# Fitting a nanobody to the helical face of a Tll0287-like domain

A helical surface that mixes hydrophobic side chains with charged and polar ones poses an awkward chemical problem: a binder has to cover the greasy parts without stripping water from polar groups that then find no partner. The site here, on a Tll0287-like domain-containing protein from an unclassified Idiomarina, is such a surface.

Target sequence: MRMLILMLVLLPIISYGAEENDRSNEDFRSAAMLLGVELKSVLMTTIQKDGYIKAVDVCNHEAPEIASKVTETTGLNVGRTSLRVRNPANSPTEEQKQVLREFETRWRTTQANPPETSYVDKEGNTVWMKAIVMQPQCVACHGANLAPALKKEILSRYPKDEAIDFQPGQLRGAFVVTSK

Starting nanobody: QVQLQESGGGLVQAGGSLRLSCAASGRTFIILAMGWFRQAPGKEREFVATIRVISGSTYYTDSVKGRFTISRDNAKNTVYLQMNSLKPDDTAVYYCAAAIFTLDDYVTPEEYDYWGQGTQVTVSS

Predicted structure:
Amino acid sequence: MRMLILMLVLLPIISYGAEENDRSNEDFRSAAMLLGVELKSVLMTTIQKDGYIKAVDVCNHEAPEIASKVTETTGLNVGRTSLRVRNPANSPTEEQKQVLREFETRWRTTQANPPETSYVDKEGNTVWMKAIVMQPQCVACHGANLAPALKKEILSRYPKDEAIDFQPGQLRGAFVVTSK
Amino acid sequence: QVQLQESGGGLVQAGGSLRLSCAASGRTFIILAMGWFRQAPGKEREFVATIRVISGSTYYTDSVKGRFTISRDNAKNTVYLQMNSLKPDDTAVYYCAAAIFTLDDYVTPEEYDYWGQGTQVTVSS
Repeated sequence: MRMLILMLVLLPIISYGAEENDRSNEDFRSAAMLLGVELKSVLMTTIQKDGYIKAVDVCNHEAPEIASKVTETTGLNVGRTSLRVRNPANSPTEEQKQVLREFETRWRTTQANPPETSYVDKEGNTVWMKAIVMQPQCVACHGANLAPALKKEILSRYPKDEAIDFQPGQLRGAFVVTSK
Repeated sequence: QVQLQESGGGLVQAGGSLRLSCAASGRTFIILAMGWFRQAPGKEREFVATIRVISGSTYYTDSVKGRFTISRDNAKNTVYLQMNSLKPDDTAVYYCAAAIFTLDDYVTPEEYDYWGQGTQVTVSS
């Protein structure tokens, strides 16, 4: 009967750590959302005004600048990555590849909410990642049947492009947010 | 803690042009979008145009596309509405607004957090 009292003291401490982690993840999620909505707005406006070929030029020149401005605004390093990238500068680290493969597994089995996770990297930085799921409107640039003129323009800007043959509902990639 | 001050309203004949300005002051670094709304007598306040601060992306209501241009001077924290080919139906009080939260779009009054006092635009036949 003497051992039962020591077990009750340890249980409350574990609960507090989980709640604090949820609040930190909200800042990362908000930064990723800001990048997402800013990029979507520029791309959709350009497509509507000037078409898909011009949108490739905008993606090549403006998307990195928008990501840099989001990073300056939030104080968090915000970007995107994928197992199959259009821009080689977005290539994942080995740790990020492992997360992307886990996201593909979780997404295949659940498909309720896009998966997200956080971890501390080798340098001690907090890294947060959230899956990006392929939407129907993305098919024109990332699907299986790109228009020939559009495909030529993409390859002129991104000769190593791998970001094709996606279907709606597939995992496209992930947001990556890193604290310093 | 953002203050907005509109200027450039007035009387103009149909087919004419006006340029509205809105200067932001105070904690301007928190602004994510700036927009223009208008309200004619007996009508609800309606969306006219918006510009995103980070991307510079713009959006317009259908009735002003091709005639109105929104732009921003980052150094002065000032947004402009260039209004060309004005029609009597453009007669309204024009309001500048600023948004500080991340949203998918900025096309309703409820999406904006700070408002100017408005400037009258009157377009005569």

All structures and binding effects below are predictions, not measurements, and may be mistaken. Residues are numbered sequentially along each chain, not by an antibody scheme.

At the start, the binder's CDR2 (Arg52, Ile54, Ser55 and Ser57) sits around target Glu38 and Ser41, while CDR3 reaches target Met33, Leu34 and Lys40. Each candidate is built on the best design so far, the incumbent, and compared with it.

## 1. Thr102Val and Asp104Gly

With Thr102Val and Asp104Gly in CDR3, predicted binding is much weaker. Thr102 normally rests on target Met33 and Leu34, and Asp104 forms a salt bridge with target Lys40. Glycine cannot keep that bridge, a plausible cost, but the candidate has no reliable pose and either mutation could be responsible.

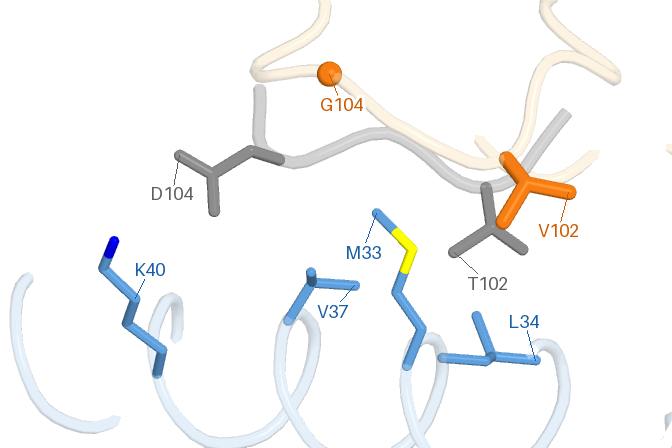
Thr102Val and Asp104Gly overlaid on the earlier pose, with old side chains gray, new ones orange, and target Met33, Leu34, Val37 and Lys40 blue. These views use one predicted model apiece and draw its polar contacts as dashes; the description keeps to bonds found in a majority of the models.

## 2. Arg52Leu and Leu103Ile

Arg52Leu and Leu103Ile improve the modelled interface and are carried forward. Position 52 gives up a salt bridge to target Glu38 and a hydrogen bond to target Ser41, and instead lays leucine against target Val37 and Glu38. Ile103 also settles on that valine, which Leu103 only grazed.

The binder shifts, bringing CDR1 residues Ile30 and Leu32 onto target Ser30 and Met33, while Ile54 loses its backbone hydrogen bond to target Lys69 and Ser55 loses its packing. Better hydrophobic coverage may outweigh these losses, though the two mutations are not separated here.

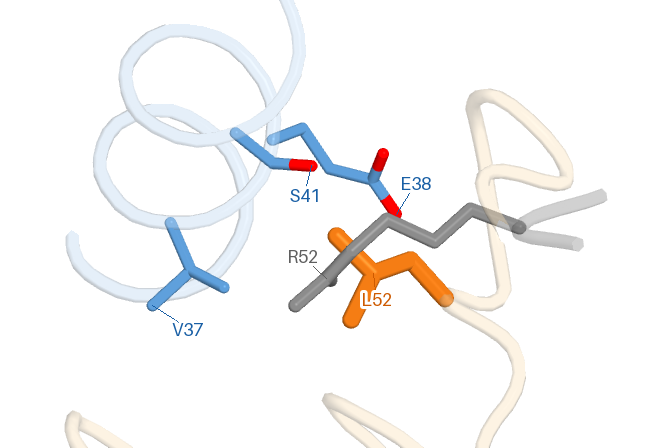
Arg52Leu beside target Val37, Glu38 and Ser41.

## 3. Val53Ala

Val53Ala leaves predicted binding about the same, so valine stays. This CDR2 residue hydrogen-bonds to target Glu38 through its backbone, which alanine also does, probably explaining the tolerance.

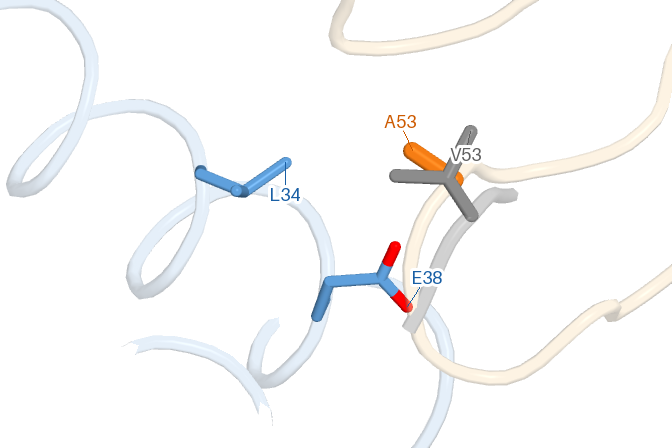
Val53Ala near target Leu34 and Glu38.

## 4. Ser55Thr

Ser55Thr is computed to be favorable and joins the incumbent. Threonine keeps serine's backbone and side-chain hydrogen bonds to target Glu38, and adds packing against that glutamate and target Ile66. The extra methyl group seems to fill space at no cost to the hydroxyl's role.

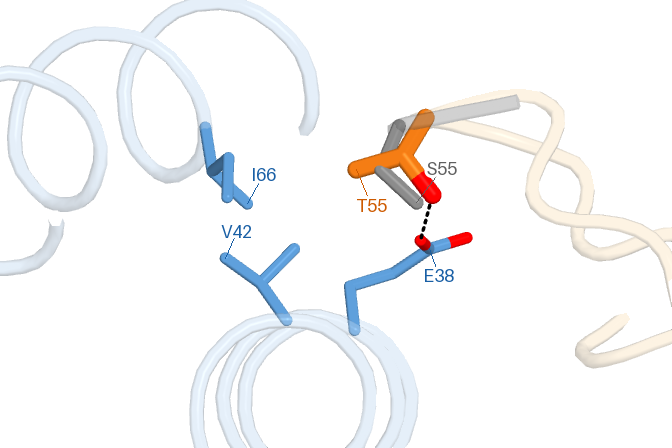
Ser55Thr with target Glu38, Val42 and Ile66.

## 5. Leu52Ile, Phe101Gln and Thr102Asp

Combining Leu52Ile, Phe101Gln and Thr102Asp makes the modelled interface deteriorate sharply, and all are dropped. In the incumbent, Leu52 covers target Val37 and Glu38, while Thr102 contacts target Met33 and Phe101 brushes it. Polar and charged groups may suit that methionine poorly, but no dependable pose emerges to check this.

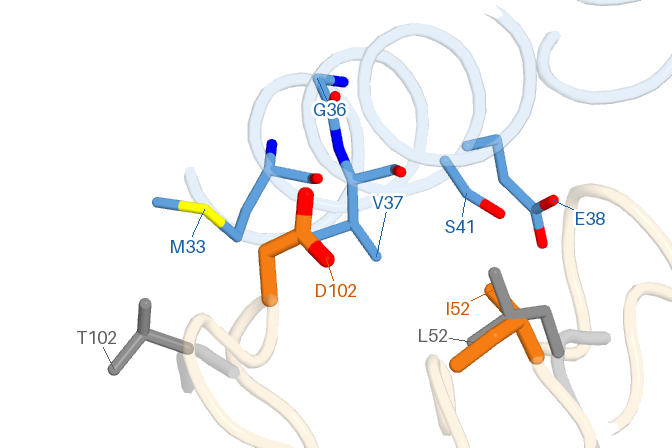
Leu52Ile and Thr102Asp overlaid on the earlier pose, near target Met33, Val37 and Glu38.

## 6. Phe29Met, Ile54Arg and Ser57Thr

Phe29Met, Ile54Arg and Ser57Thr give far weaker predicted binding, with no settled pose. Ile54 ordinarily nestles among target Leu34, Glu38, Lys69, Val70 and Thr73, a partly hydrophobic niche unlikely to welcome a long, charged arginine. It is the main suspect, since Phe29 and Ser57 make little contact, but it is not tested alone.

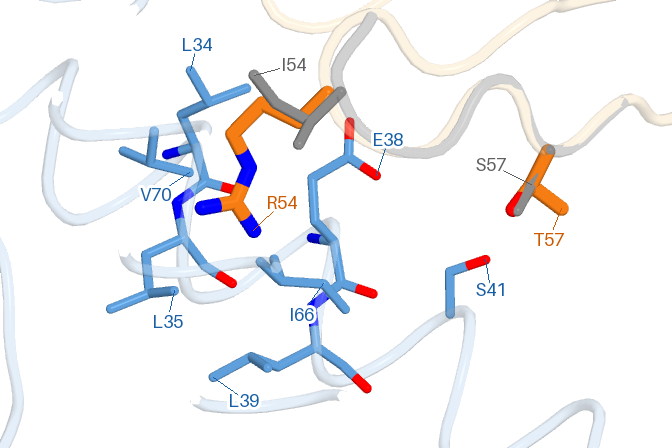
Ile54Arg and Ser57Thr overlaid on the earlier pose, with target Leu34, Glu38, Ser41, Ile66 and Val70.

## 7. Phe29Tyr, Ile54Ser and Tyr59Phe

The set Phe29Tyr, Ile54Ser and Tyr59Phe is computed to be strongly unfavorable, and the binder cannot be placed with confidence. Serine is probably too small and polar to replace Ile54's packing, and phenylalanine lacks the hydroxyl with which Tyr59 bonds to target Ser41. Either loss could matter.

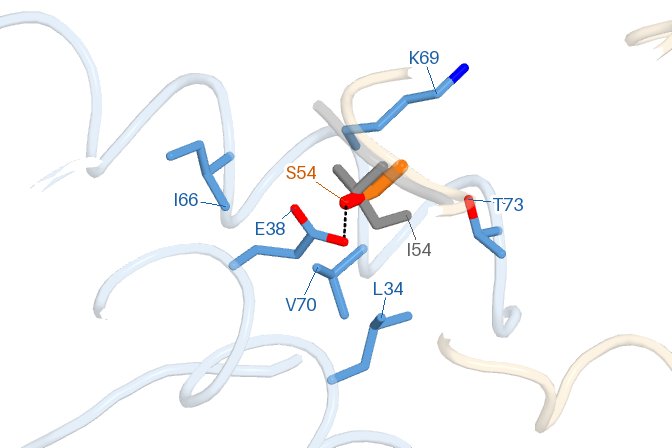
Ile54Ser among target Leu34, Glu38, Lys69, Val70 and Thr73.

## 8. Leu52Phe, Thr102Ala and Tyr106Lys

After Leu52Phe, Thr102Ala and Tyr106Lys, the modelled interaction gets much weaker. Phenylalanine may crowd target Val37 and Glu38, alanine offers target Met33 less surface, and lysine puts a charge where Tyr106 skimmed target Ser41. Without a trustworthy pose, these remain guesses.

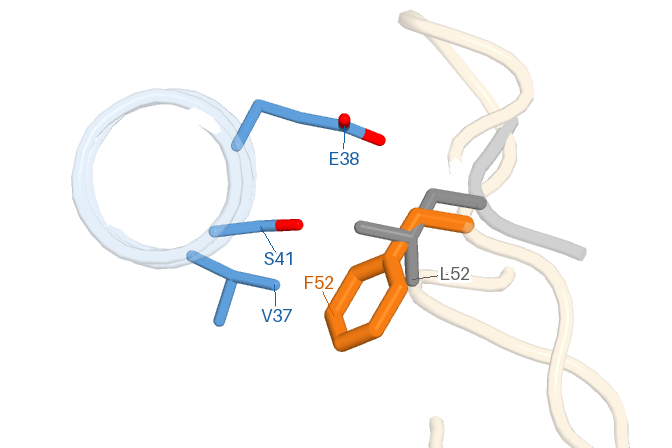
Leu52Phe next to target Val37, Glu38 and Ser41.

## 9. Ile100Ser and Tyr106Gln

Ile100Ser with Tyr106Gln weakens predicted binding, so the incumbent stands. The original CDR3 residues lightly touch target Ser30 and Ser41, respectively, and their replacements make no lasting contact. Binder Phe29 also takes over from Ile30 against target Ser30, suggesting an indirect effect on CDR1.

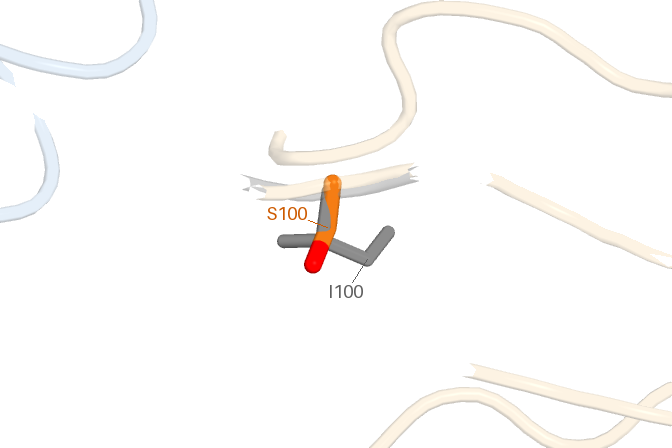
Ile100Ser, with no target residue close enough to draw.

## 10. Leu32Tyr, Phe101Tyr and Asp104Gly

With Leu32Tyr, Phe101Tyr and Asp104Gly, the modelled interface deteriorates severely and the pose becomes uncertain. Tyrosine may be too bulky where Leu32 meets target Met33 and Leu34, and Tyr101 adds a hydroxyl near the same methionine. Glycine again removes the partner of target Lys40, but the effects cannot be untangled.

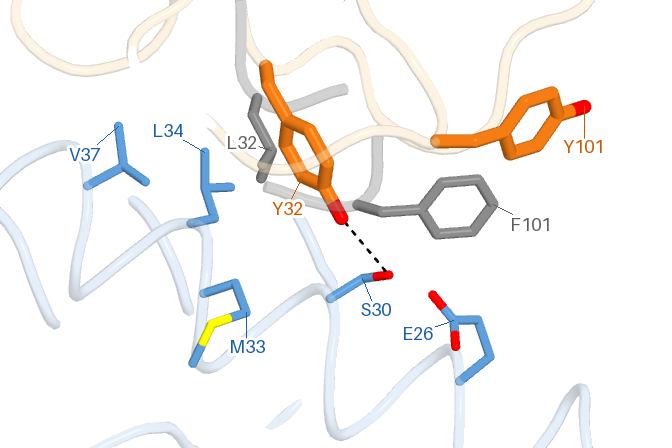
Leu32Tyr and Phe101Tyr near target Glu26, Ser30, Met33 and Leu34.

## 11. Arg27Asn, Ile30Phe and Ile54Ser

Arg27Asn, Ile30Phe and Ile54Ser are together computed to be highly unfavorable, leaving no convincing pose. Asparagine removes a possible repulsion with target Arg23, but also a salt bridge to target Glu26. Phenylalanine enlarges a side chain that lay against target Ser30 and Thr74. Ile54Ser is shared with candidate 7, which adds circumstantial evidence that the isoleucine matters.

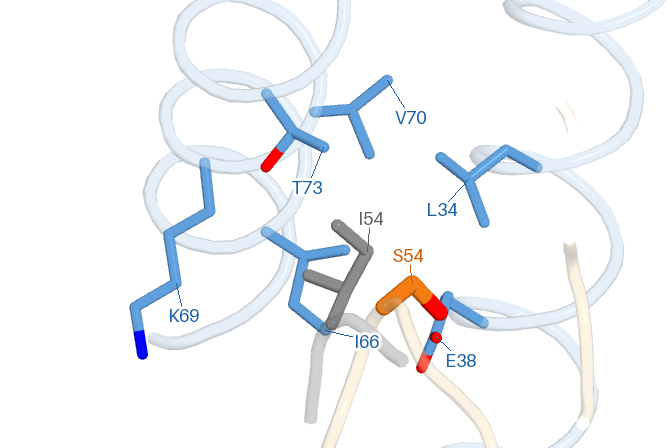
Ile54Ser overlaid on the earlier pose, among target Leu34, Glu38, Lys69, Val70 and Thr73.

## 12. Ser57Arg

Ser57Arg makes little difference to the modelled interaction and is not kept. Where serine hardly reaches target Ser41, arginine lies along target Ser41 and Val42 and forms a salt bridge with target Glu62. The cost of desolvating and ordering a flexible, charged side chain may cancel those gains.

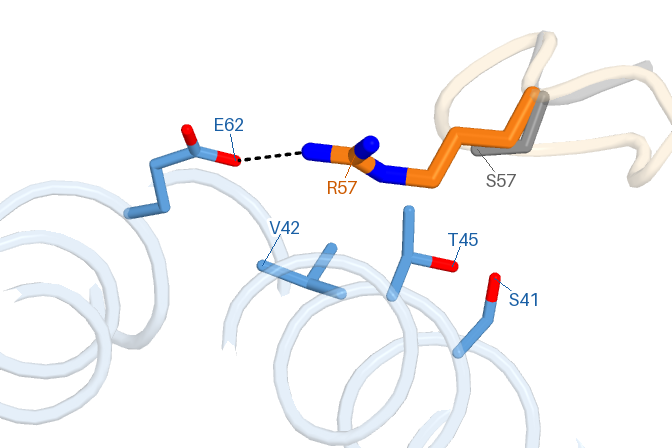
Ser57Arg with target Ser41, Val42, Thr45 and Glu62.

## 13. Phe29Gln, Thr55Ser and Thr102Ile

For Phe29Gln, Thr55Ser and Thr102Ile, predicted binding is much weaker, with no reliable placement. Returning to Ser55 removes the methyl gained in candidate 4, probably part of the cost. The larger Ile102 beside target Met33 may contribute, as may a change in CDR1 shape from replacing Phe29.

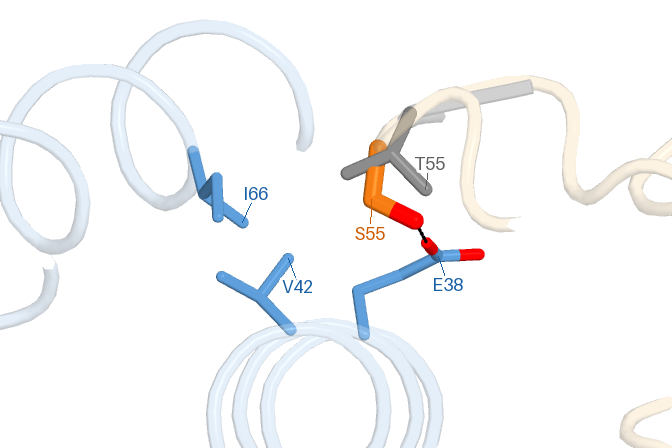
Thr55Ser beside target Glu38, Val42 and Ile66.

## 14. Ser57Arg and Phe101Leu

Pairing Ser57Arg with Phe101Leu leaves the modelled interface about level, and the incumbent remains. Arg57 again lies on target Ser41 and Val42, this time without its salt bridge, and Leu101 grazes target Met33 as phenylalanine did. Comparison with candidate 12 suggests that Phe101Leu is roughly neutral.

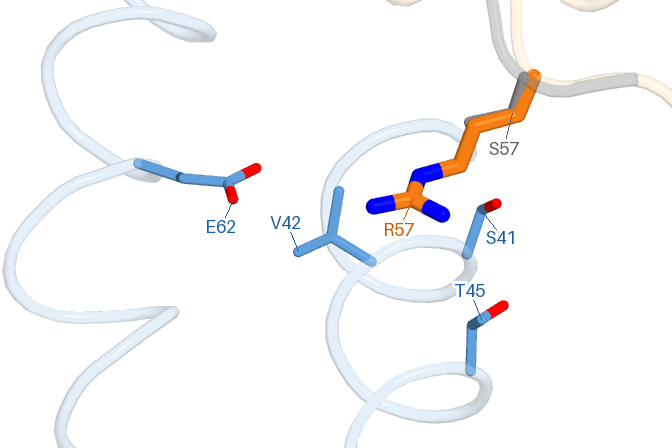
Ser57Arg near target Ser41, Val42, Thr45 and Glu62.

## 15. Leu52Arg

The reversion Leu52Arg makes the modelled interaction far weaker. Arginine recovers its salt bridge to target Glu38 and hydrogen bond to target Ser41, but the binder shifts. Ile30 and Leu32 lose their packing on target Ser30 and Met33, and Val53 loses its backbone bond to target Glu38.

This isolates position 52 and supports leucine's part in candidate 2. An attractive local salt bridge apparently comes with a poorer pose for the interface as a whole.

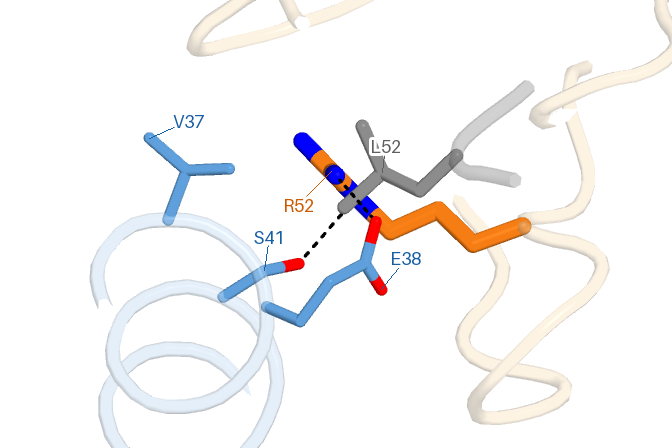
Leu52Arg beside target Val37, Glu38 and Ser41.

## 16. Phe101Ile

Phe101Ile alone is computed to be very unfavorable and is discarded. Both side chains only brush target Met33, so the contacts do not explain the result. Since leucine is tolerated, isoleucine's branching next to the backbone may disturb CDR3.

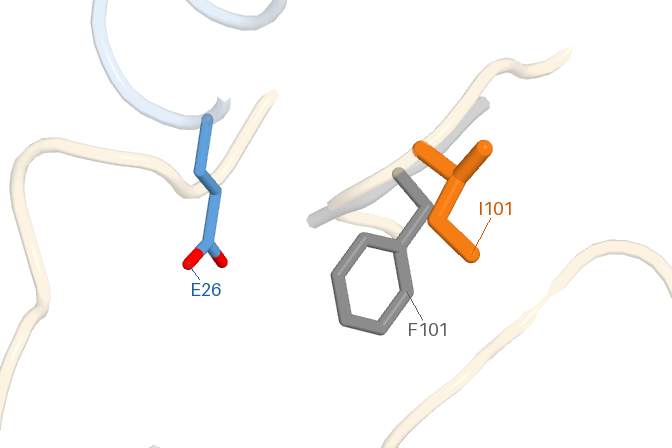
Phe101Ile with target Glu26.

## 17. Ile30Leu and Tyr59Lys

With Ile30Leu and Tyr59Lys, predicted binding is essentially unchanged, and neither is adopted. Ile30's packing on target Ser30 and Thr74 gives way to glancing contact with target Glu26, Asp27 and Ser30. Position 59 loses its hydrogen bond to target Ser41, but binder Ser57 gains one there, which may compensate.

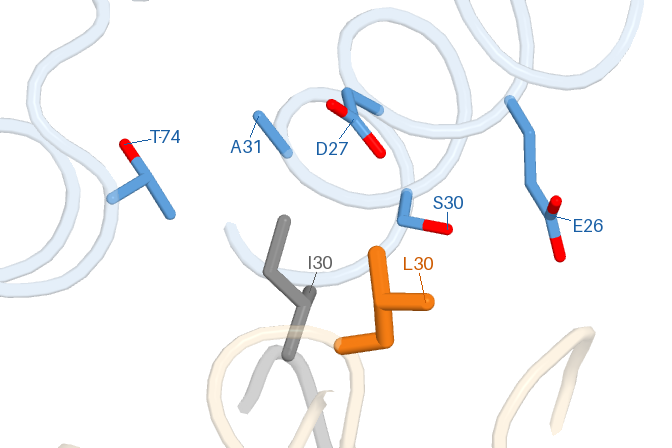
Ile30Leu near target Glu26, Asp27, Ser30 and Thr74.

## 18. Ser57Leu, Ile100Ala and Phe101Leu

Ser57Leu, Ile100Ala and Phe101Leu make the modelled interaction stronger, and all are kept. Leu57 covers target Ser41 and Val42, Ala100 has no persistent contact, and Leu101 still only skims target Met33. Elsewhere, Thr55 gains packing on target Val42 and Tyr106 hydrogen-bonds to target Ser41, while Leu52 loses contact with target Val37.

Leu57 may supply the packing that arginine offered without the cost of a charge, but its effect is not separated from that of the CDR3 mutations.

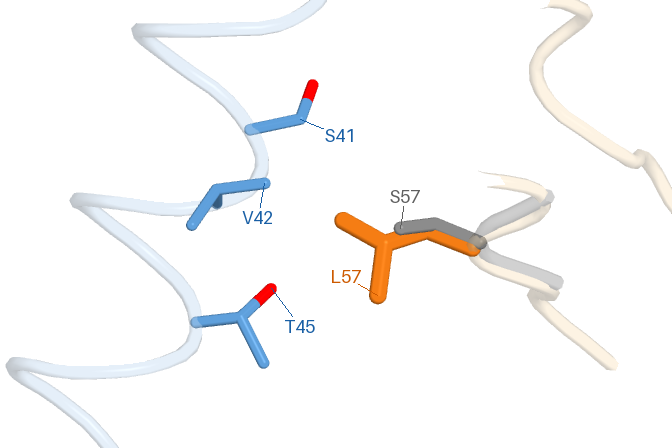
Ser57Leu with target Ser41, Val42 and Thr45.

## The resulting design

Candidate 18 is the best overall, with a confidently modelled interface and much stronger predicted binding than the start. It carries Arg52Leu, Ser55Thr, Ser57Leu, Ile100Ala, Phe101Leu and Leu103Ile.

Final sequence: QVQLQESGGGLVQAGGSLRLSCAASGRTFIILAMGWFRQAPGKEREFVATILVITGLTYYTDSVKGRFTISRDNAKNTVYLQMNSLKPDDTAVYYCAAAALTIDDYVTPEEYDYWGQGTQVTVSS

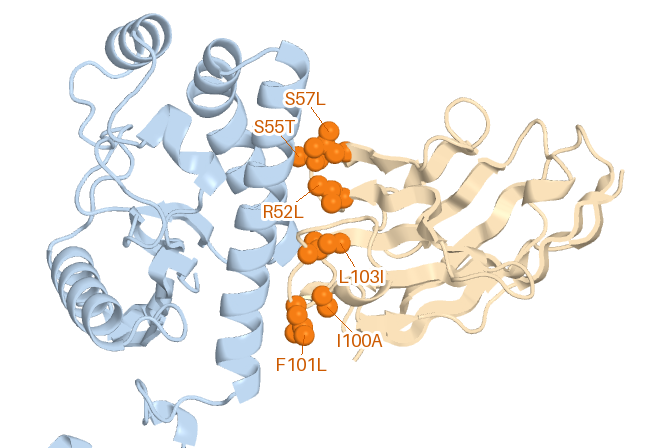
The final complex, with the target pale blue, the binder pale orange, and side chains that differ from the start as orange spheres.

## What this target wants from a binder

The predictions favor a CDR2 that surrounds target Glu38 with neutral hydrogen bonds and aliphatic packing. The clearest evidence is for leucine over arginine at binder position 52 and threonine over serine at 55, with the backbone of residues 53 to 55 bonding to the glutamate. Ile54 between target Leu34 and Val70, and Leu57 on target Val42, also look desirable, although that evidence comes from combined mutations.

Around this core, the favored design covers target Met33, Leu34 and Val37 with modestly sized side chains: binder Leu32, Thr102 and Ile103. Its salt bridges run from Asp104 to target Lys40 and from Arg27 to target Glu26 and Asp27, and Tyr106 offers a hydrogen bond to target Ser41.

The predictions argue against arginine at binder position 52 and isoleucine at 101 and, less directly, against polar replacements for Ile54, aromatic rings at 32 or 52, and glycine at 104. An added salt bridge need not strengthen predicted binding, and a residue with little target contact is not necessarily free to change.